Mutating an antibody Fv against a DUF2314 domain-containing protein

Target, the DUF2314 domain-containing protein: MTELPPGFRQIRLELAREKGHPEGARNFGYSFVAPLDESGHIDPALWAKHRDACRVLRFRPDEADESGHLVRRPGGSWAFRYDIHGSDDDEAGYRFGEEKFDVGEYVSIREDEDEIHTFRVVSVESLR

Starting Fv, numbered sequentially along each chain: VH: EVQLQQSGPELVKPGASVKMSCKASGYTKTKYHMHWVKQKPGQGLEWIGYINPKSGNSKYNEKFKGKATLTSDKSSSTAYMELSSLTSEDSAVYYCARQGSDYYWGQGTLVTVSA VL: DIVMTQSPATLSVTPGDRVSLSCRASQSVFLFMHWYRQKSHESPRLLIKYLSQLASGIPSRFSGSGSGSDFTLSINSVEPEDVGVYYCQNFFGDPYTFGSGTKLEIK

This is the structural model for those sequences.
Amino acid sequence: MTELPPGFRQIRLELAREKGHPEGARNFGYSFVAPLDESGHIDPALWAKHRDACRVLRFRPDEADESGHLVRRPGGSWAFRYDIHGSDDDEAGYRFGEEKFDVGEYVSIREDEDEIHTFRVVSVESLR
Amino acid sequence: EVQLQQSGPELVKPGASVKMSCKASGYTKTKYHMHWVKQKPGQGLEWIGYINPKSGNSKYNEKFKGKATLTSDKSSSTAYMELSSLTSEDSAVYYCARQGSDYYWGQGTLVTVSA
Amino acid sequence: DIVMTQSPATLSVTPGDRVSLSCRASQSVFLFMHWYRQKSHESPRLLIKYLSQLASGIPSRFSGSGSGSDFTLSINSVEPEDVGVYYCQNFFGDPYTFGSGTKLEIK
């Protein structure tokens, strides 16, 4: 038996309005799997037990899609790590803090050291 | 464009080992894994594992632990797979494939194990 | 292991037919699955990535759809060059696994 416990969701984020994207962008964002608690935050204990299932897809209009995993950083923030086995690229990954993942909420992600983008939570779907 | 050139066919005896290569050329600036896949004649595809060419770290399908050993040579952009203790069940075509925006596959290396 | 079950095993069609190939995962793989075509004497070629995205250079008559465990590859109007074996692949879970394939033939 390998089914994930209740609380796991598939979450889609799309770029919110910003300079250069006055209406946001539906093809610029992330889709990932994570356990959420009752408040809509990532549940670190369930994440730790099911790390391999916490997959992420990063999509951009003019770049190759990137897949990876959700990881937890020292200090309790989160990051998306590319599928680079044996490398600790959390520092180079896309990082965020304690965000609430409910439809309509906004999430800020540091994509490079010089840029933070805001994404809108567009869907939070149960696994069934 | 990335090209993956695999070493030529191998005819080997049971109990022996064989080491095959997969050389990448073209644009190869990538952190993506090199995968290996087995295909027995007239049959489907079976994932063996991957190796990260930058770090040298590898991951194996449990079925192939002890059978396959993946290594790489960063300076020559070449990945290697060694199969040990060969039996007739190891007779197959072995592909290398690199993940990226598109998957690039080598042409395959035919291994025939014959007494 | 996640088992990818493909049906039918063989599909014989006439050029111009609309066809659908099924792939069912033993558990959800979400969007972490691909479709490949392998023509005779060739390496596999990526057709559809991440459930529904058309790979570079693949004609628009190909499409992918489905949900987290039940997937369909569609060919709107089959052409003679579409003969080959079609594989779905899971890359969500360890190990990565392929379906057994659907062989597409022209009558």
């Amino acid at each position: 038996m390998t089914e994930l416990p209740p609380g796991f969701r598939q979450i889609r984020l799309e770029l919110a309005r910003e300079k250069g994207h006055p209406e946001g962008a539906r093809n610029f964002g992330y889709s990932f799997v994570a356990p959420l608690d009752e408040s809509g935050h990532i549940d670190p204990a369930l994440w730790a037990k099911h790390r391999d299932a916490c997959r992420v897809l990063r999509f951009r209009p003019d770049e190759a899609d990137e897949s990876g995993h959700l990881v937890r950083r020292p200090g309790g923030s989160w990051a998306f790590r590319y599928d680079i086995h044996g490398s600790d690229d959390d520092e180079a990954g896309y990082r965020f803090g304690e965000e609430k993942f409910d439809v309509g909420e906004y999430v800020s992600i540091r994509e490079d050291e010089d840029e933070i983008h805001t994404f809108r939570v567009v869907s939070v779907e149960s696994l069934r | 464009e990335v090209q993956l050139q695999q070493s030529g066919p191998e005819l080997v005896k049971p109990g022996a080992s064989v080491k095959m290569s997969c050389k990448a050329s073209g644009y190869t600036k990538t952190k993506y894994h090199m995968h290996w896949v087995k295909q027995k004649p007239g049959q489907g595809l079976e994932w063996i594992g991957y190796i990260n060419p930058k770090s040298g770290n590898s991951k194996y399908n449990e079925k192939f632990k002890g059978k396959a050993t993946l290594t790489s040579d960063k300076s020559s952009s070449t990945a290697y797979m060694e199969l040990s203790s060969l039996t007739s069940e190891d007779s197959a075509v072995y592909y290398c494939a690199r993940q990226g925006s598109d998957y690039y596959w080598g042409q395959g290396t035919l291994v025939t194990v014959s007494a | 292991d996640i088992v990818m079950t493909q049906s039918p095993a063989t599909l014989s069609v006439t050029p111009g037919d609309r066809v659908s190939l099924s792939c069912r995962a033993s558990q959800s793989v979400f969007l972490f699955m691909h479709w490949y075509r392998q023509k005779s004497h060739e390496s596999p070629r990526l057709l559809i990535k991440y459930l529904s995205q058309l790979a570079s250079g693949i004609p628009s008559r190909f499409s992918g759809s489905g949900s987290g465990s039940d997937f369909t590859l569609s060919i709107n109007s089959v052409e003679p060059e579409d003969v080959g074996v079609y594989y779905c692949q899971n890359f969500f879970g360890d190990p990565y696994t392929f379906g057994s394939g659907t062989k597409l033939e022209i009558k």

All structures and binding outcomes here were computed, and none was checked by experiment.

Round 1. Light-chain F32A+Y50F changed two aromatics: F32 lay against target R55, V56 and L57, and Y50 against L57 and D65. With both mutations, predicted affinity fell sharply, and the starting design remained the running best. No reliable binding arrangement emerged. Losing the F32 ring plausibly left a cavity, although the missing tyrosine hydroxyl may also have mattered.

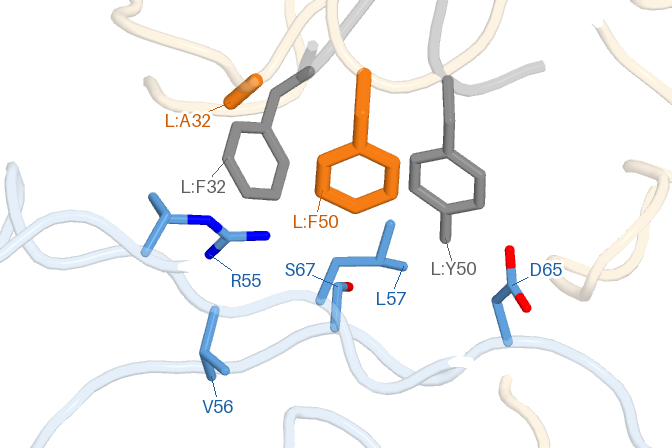
Light-chain F32A+Y50F near target R55, V56, L57 and D65, with old side chains gray, new ones orange and target residues blue. Only one of the repeated predictions is pictured each time, with dashes for its possible hydrogen bonds; the text follows the consensus of the predictions, so the two can differ.

Round 2. Heavy-chain S58H was paired with light-chain L31F. S58 had no lasting target contact, while L31 touched target L57. The variant showed a predicted gain in affinity and became the running best. H58 stayed uninvolved, but F31 reached target Q10 and S31 as well as L57. The broader ring probably helped, though neither mutation was tested alone.

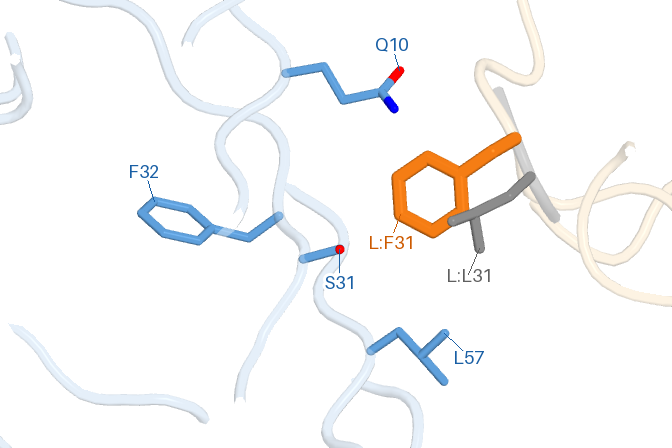
Light-chain L31F beside target Q10, S31 and L57.

Round 3. Heavy-chain Y50H and light-chain F31I replaced a tyrosine grazing target D83 and the newly introduced phenylalanine. The variant seemed, in the prediction, to bind less strongly and was dropped. H50 met target I84, but I31 only brushed S31 and L57, and heavy-chain N52 lost a hydrogen bond to the target's I84 backbone. Either mutation could have been responsible.

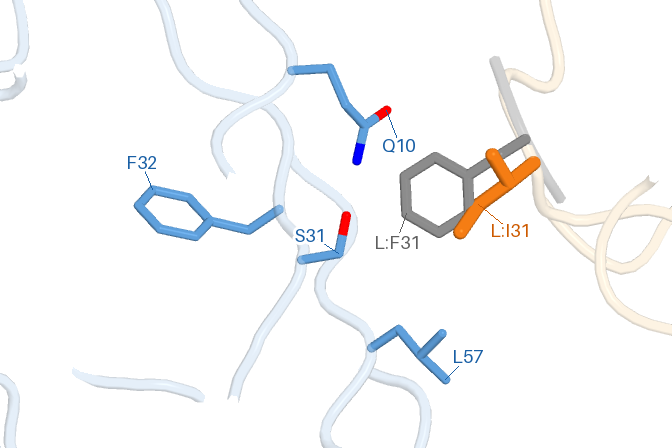
Light-chain F31I beside target Q10, S31 and L57.

Round 4. Light-chain F30G removed a ring nestled against target L4, V33 and L127. The complex was predicted to be less stable, so F30 stayed. Glycine merely grazed target Q10, and the salt bridge from light-chain K49 to target D65 disappeared. A new hydrogen bond from heavy-chain N57 to the target's G86 backbone apparently could not repay the lost hydrophobic burial.

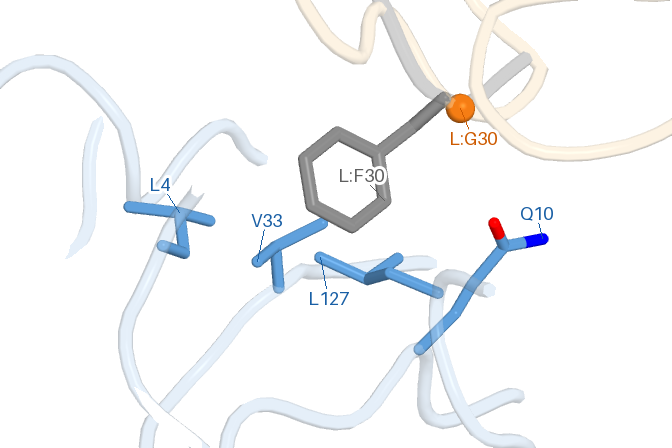
Light-chain F30G with target L4, Q10, V33 and L127.

Round 5. Heavy-chain Y50K put a positive charge where tyrosine had skimmed target D83. Predicted affinity fell, and the mutation was discarded. Lysine also only skimmed D83, forming no salt bridge, while the light-chain K49 bridge was lost. Proximity to an opposite charge was seemingly not enough.

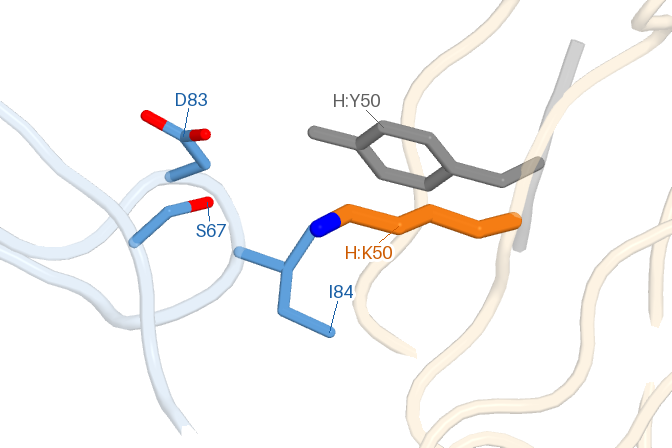
Heavy-chain Y50K near target D83 and I84.

Round 6. Light-chain F92Y added a hydroxyl to a residue that rested on target A53 and R55 and hydrogen-bonded to R55 through its backbone. The result was a modelled loss in affinity, and F92 was retained. Tyrosine kept those contacts and added a hydrogen bond to the A53 backbone, so the contacts did not explain the loss.

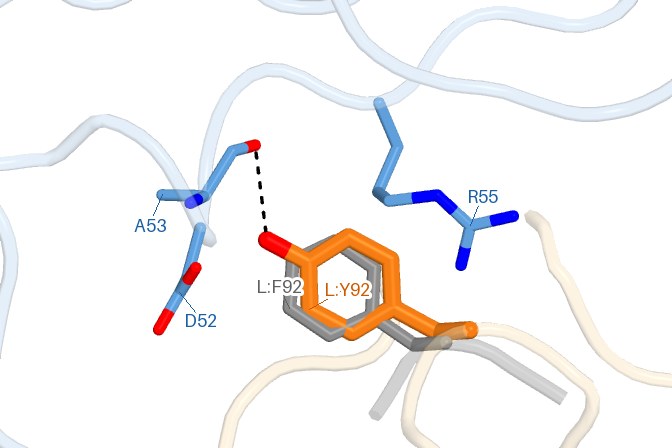
Light-chain F92Y beside target D52, A53 and R55.

Round 7. Light-chain F31D swapped the ring covering target Q10, S31 and L57 for a small acid. The variant was predicted to bind less strongly than the running best and was set aside. Aspartate hydrogen-bonded to Q10 but gave up the packing, probably a poor trade on this uncharged patch.

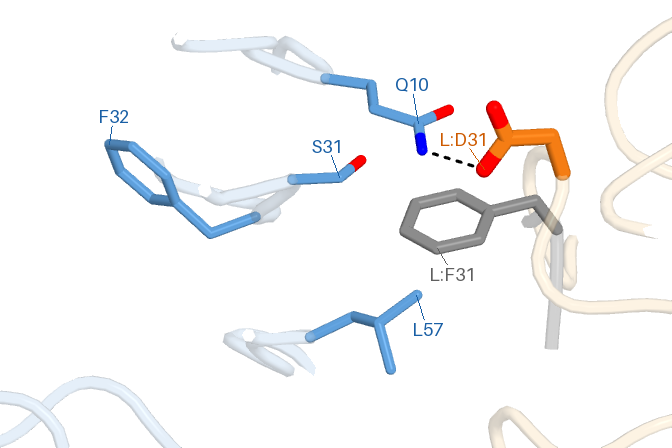
Light-chain F31D beside target Q10, S31 and L57.

Round 8. Light-chain F31W enlarged that same ring. The modelled complex was less stable, so F31 stayed. Tryptophan kept the old partners and reached target F32, but the binder shifted, losing the heavy-chain N52 hydrogen bond and the light-chain K49 salt bridge. The extra bulk likely cost more elsewhere than it gained locally.

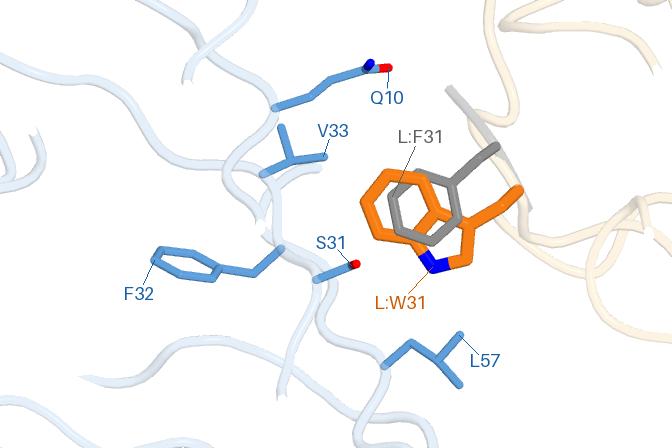
Light-chain F31W among target Q10, S31, F32 and L57.

Round 9. Light-chain Q27E charged a residue that just reached target T2. Computed affinity dropped, and the mutation was left behind. Glutamate only brushed target M1 and T2. Repulsion from nearby target E3 was conceivable, but the contacts offered no clear cause.

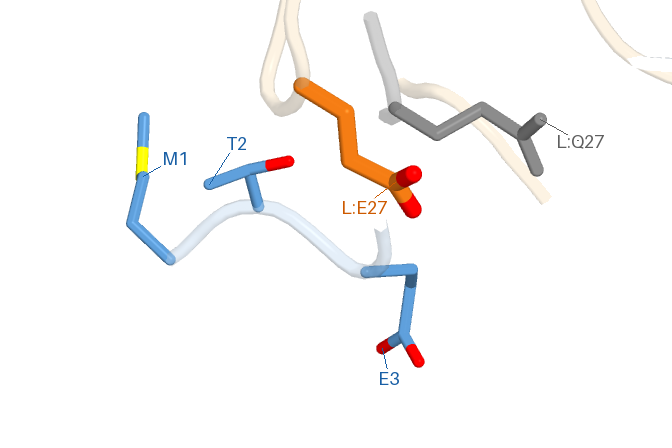
Light-chain Q27E near target M1, T2 and E3.

Round 10. Light-chain S28L replaced a serine in faint contact with target L127. This gave a predicted gain in affinity and a new running best. Leucine settled against L127, probably burying hydrophobic surface that the short, polar serine had left open.

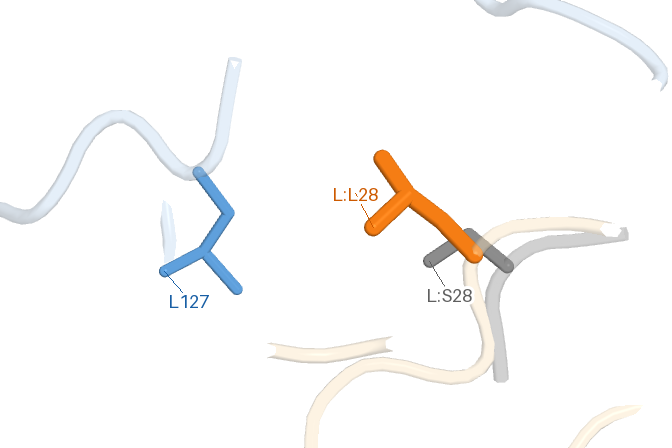
Light-chain S28L beside target L127.

Round 11. Light-chain K49Y+F92W altered the framework lysine paired with target D65 and the ring on target A53 and R55. The variant was predicted to bind far less strongly and was rejected. Y49 found no steady partner, and W92 held R55 but left A53. Light-chain F91 also lost its backbone hydrogen bond to R55. The broken salt bridge and crowding by tryptophan may both have contributed.

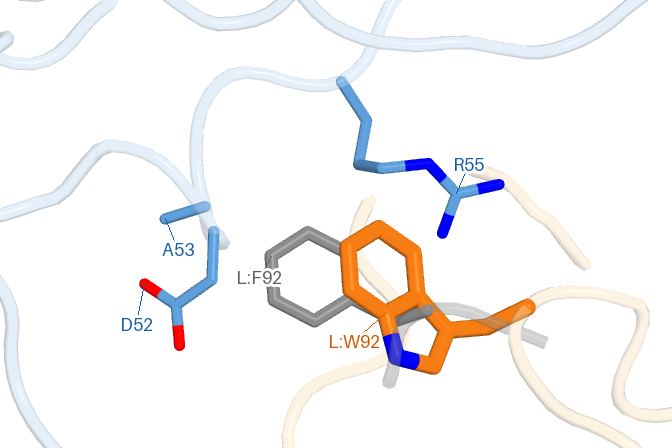
Light-chain F92W beside target D52, A53 and R55.

Round 12. Light-chain F31L+G93T restored the original leucine opposite target Q10, S31 and L57, and replaced a glycine that had no steady contact. The complex was predicted to be more stable, and this became the running best. The binder shifted: T93 met target D52 and A53, while L31 touched Q10 and S31 and hydrogen-bonded to Q10 through its backbone. Heavy-chain Y32 and Q99 gained contacts with target I84 and D83, respectively. Given round 2, the best residue at position 31 probably depended on its surroundings.

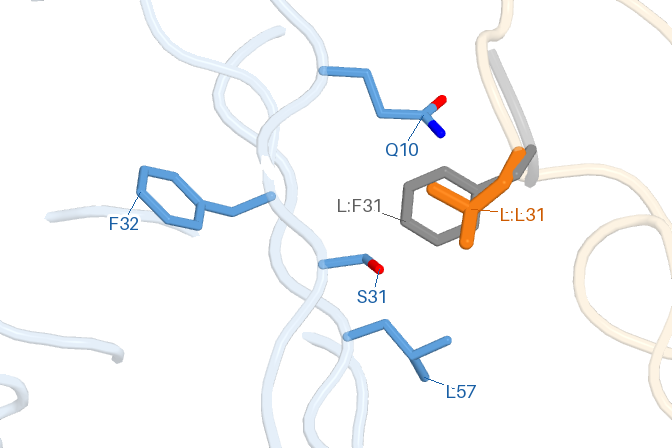
Light-chain F31L beside target Q10, S31 and L57.

Round 13. Heavy-chain N52F replaced an asparagine that now only grazed target D83. Predicted affinity held, leaving the running best unchanged. F52 leaned on target I84 while heavy-chain Y32 let go of it, so one aromatic contact apparently replaced another.

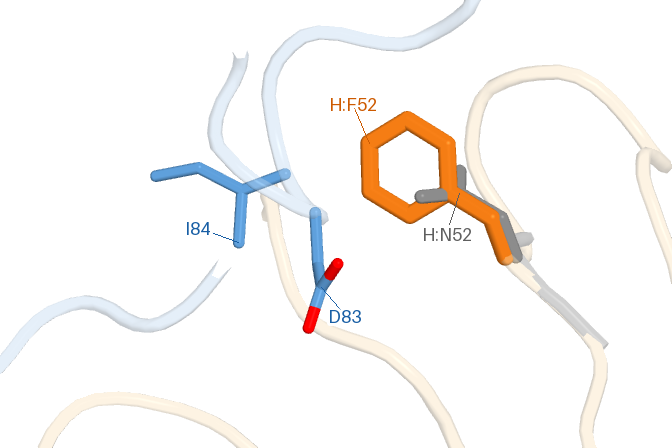
Heavy-chain N52F near target D83 and I84.

Round 14. Light-chain F91L+T93I changed a residue bonded through its backbone to target R55 and the threonine on target D52 and A53. Modelled affinity was essentially unchanged, and neither mutation was kept. Both positions preserved their contacts, as might be expected of a backbone bond and a similarly branched side chain. Hydrogen bonds from heavy-chain Q99 to target D83 and light-chain Y50 to target S67 were lost without evident net cost.

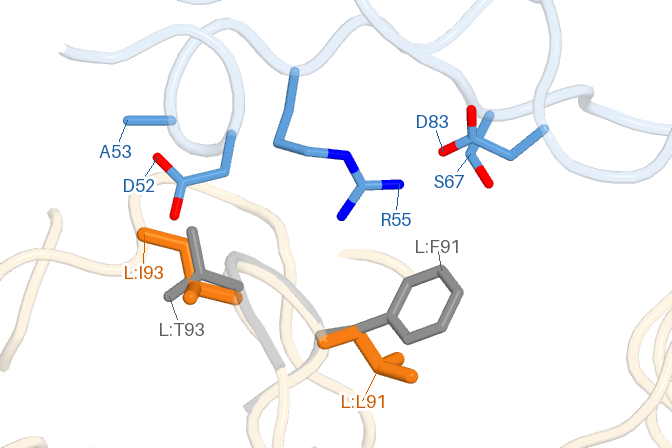
Light-chain F91L+T93I with target D52, A53 and R55.

Round 15. Heavy-chain Q99Y and light-chain F92L replaced the glutamine bonded to target D83 and a ring now touching target L4, V33, A53 and R55. The variant was predicted to bind about as strongly as the running best and was not adopted. Y99 made no lasting contact, and L92 touched only A53 and R55. New contacts from light-chain Q27 to target E3 and light-chain F91 to target R55 may have compensated.

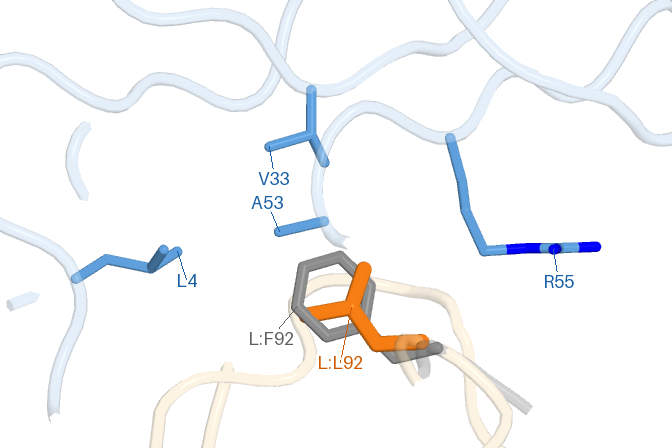
Light-chain F92L with target L4, V33, A53 and R55.

The best design overall came from round 12. It carried heavy-chain S58H and light-chain S28L+G93T, and was predicted to bind far better than the start.

Final Fv: VH: EVQLQQSGPELVKPGASVKMSCKASGYTKTKYHMHWVKQKPGQGLEWIGYINPKSGNHKYNEKFKGKATLTSDKSSSTAYMELSSLTSEDSAVYYCARQGSDYYWGQGTLVTVSA VL: DIVMTQSPATLSVTPGDRVSLSCRASQLVFLFMHWYRQKSHESPRLLIKYLSQLASGIPSRFSGSGSGSDFTLSINSVEPEDVGVYYCQNFFTDPYTFGSGTKLEIK

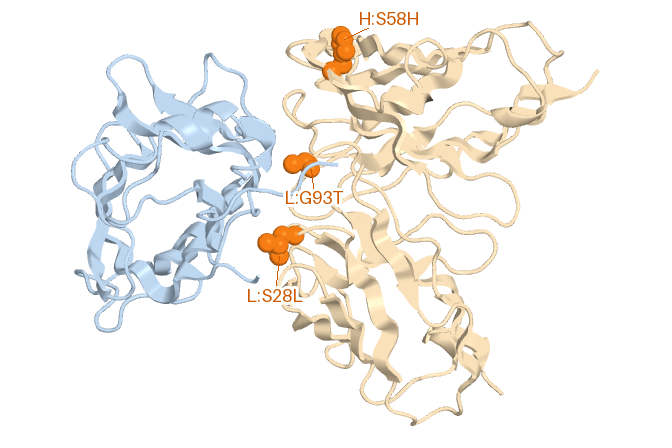
The final complex, with the target pale blue, the binder pale orange and side chains differing from the start as orange spheres.

Against this target, the predictions favor a largely hydrophobic light-chain surface: leucine at 28 against target L127, phenylalanine at 30 over L4, V33 and L127, and rings at 32 and 50 around L57. Light-chain 31 suits leucine or phenylalanine, depending on context. Light-chain 91 and 92 supply backbone hydrogen bonds to target R55, with a nonpolar side chain at 92 and a small branched one at 93 facing target D52 and A53. The heavy chain adds seemingly more exchangeable contacts around target A64, D83 and I84.

The predictions disfavor stripping the ring from light-chain 30, acids at light-chain 27 or 31, tryptophan at 31, tyrosine at 92 and lysine at heavy-chain 50. The light-chain pairs F32A+Y50F and K49Y+F92W fared worst. An extra hydrogen bond or a bigger ring was no guarantee of a predicted gain.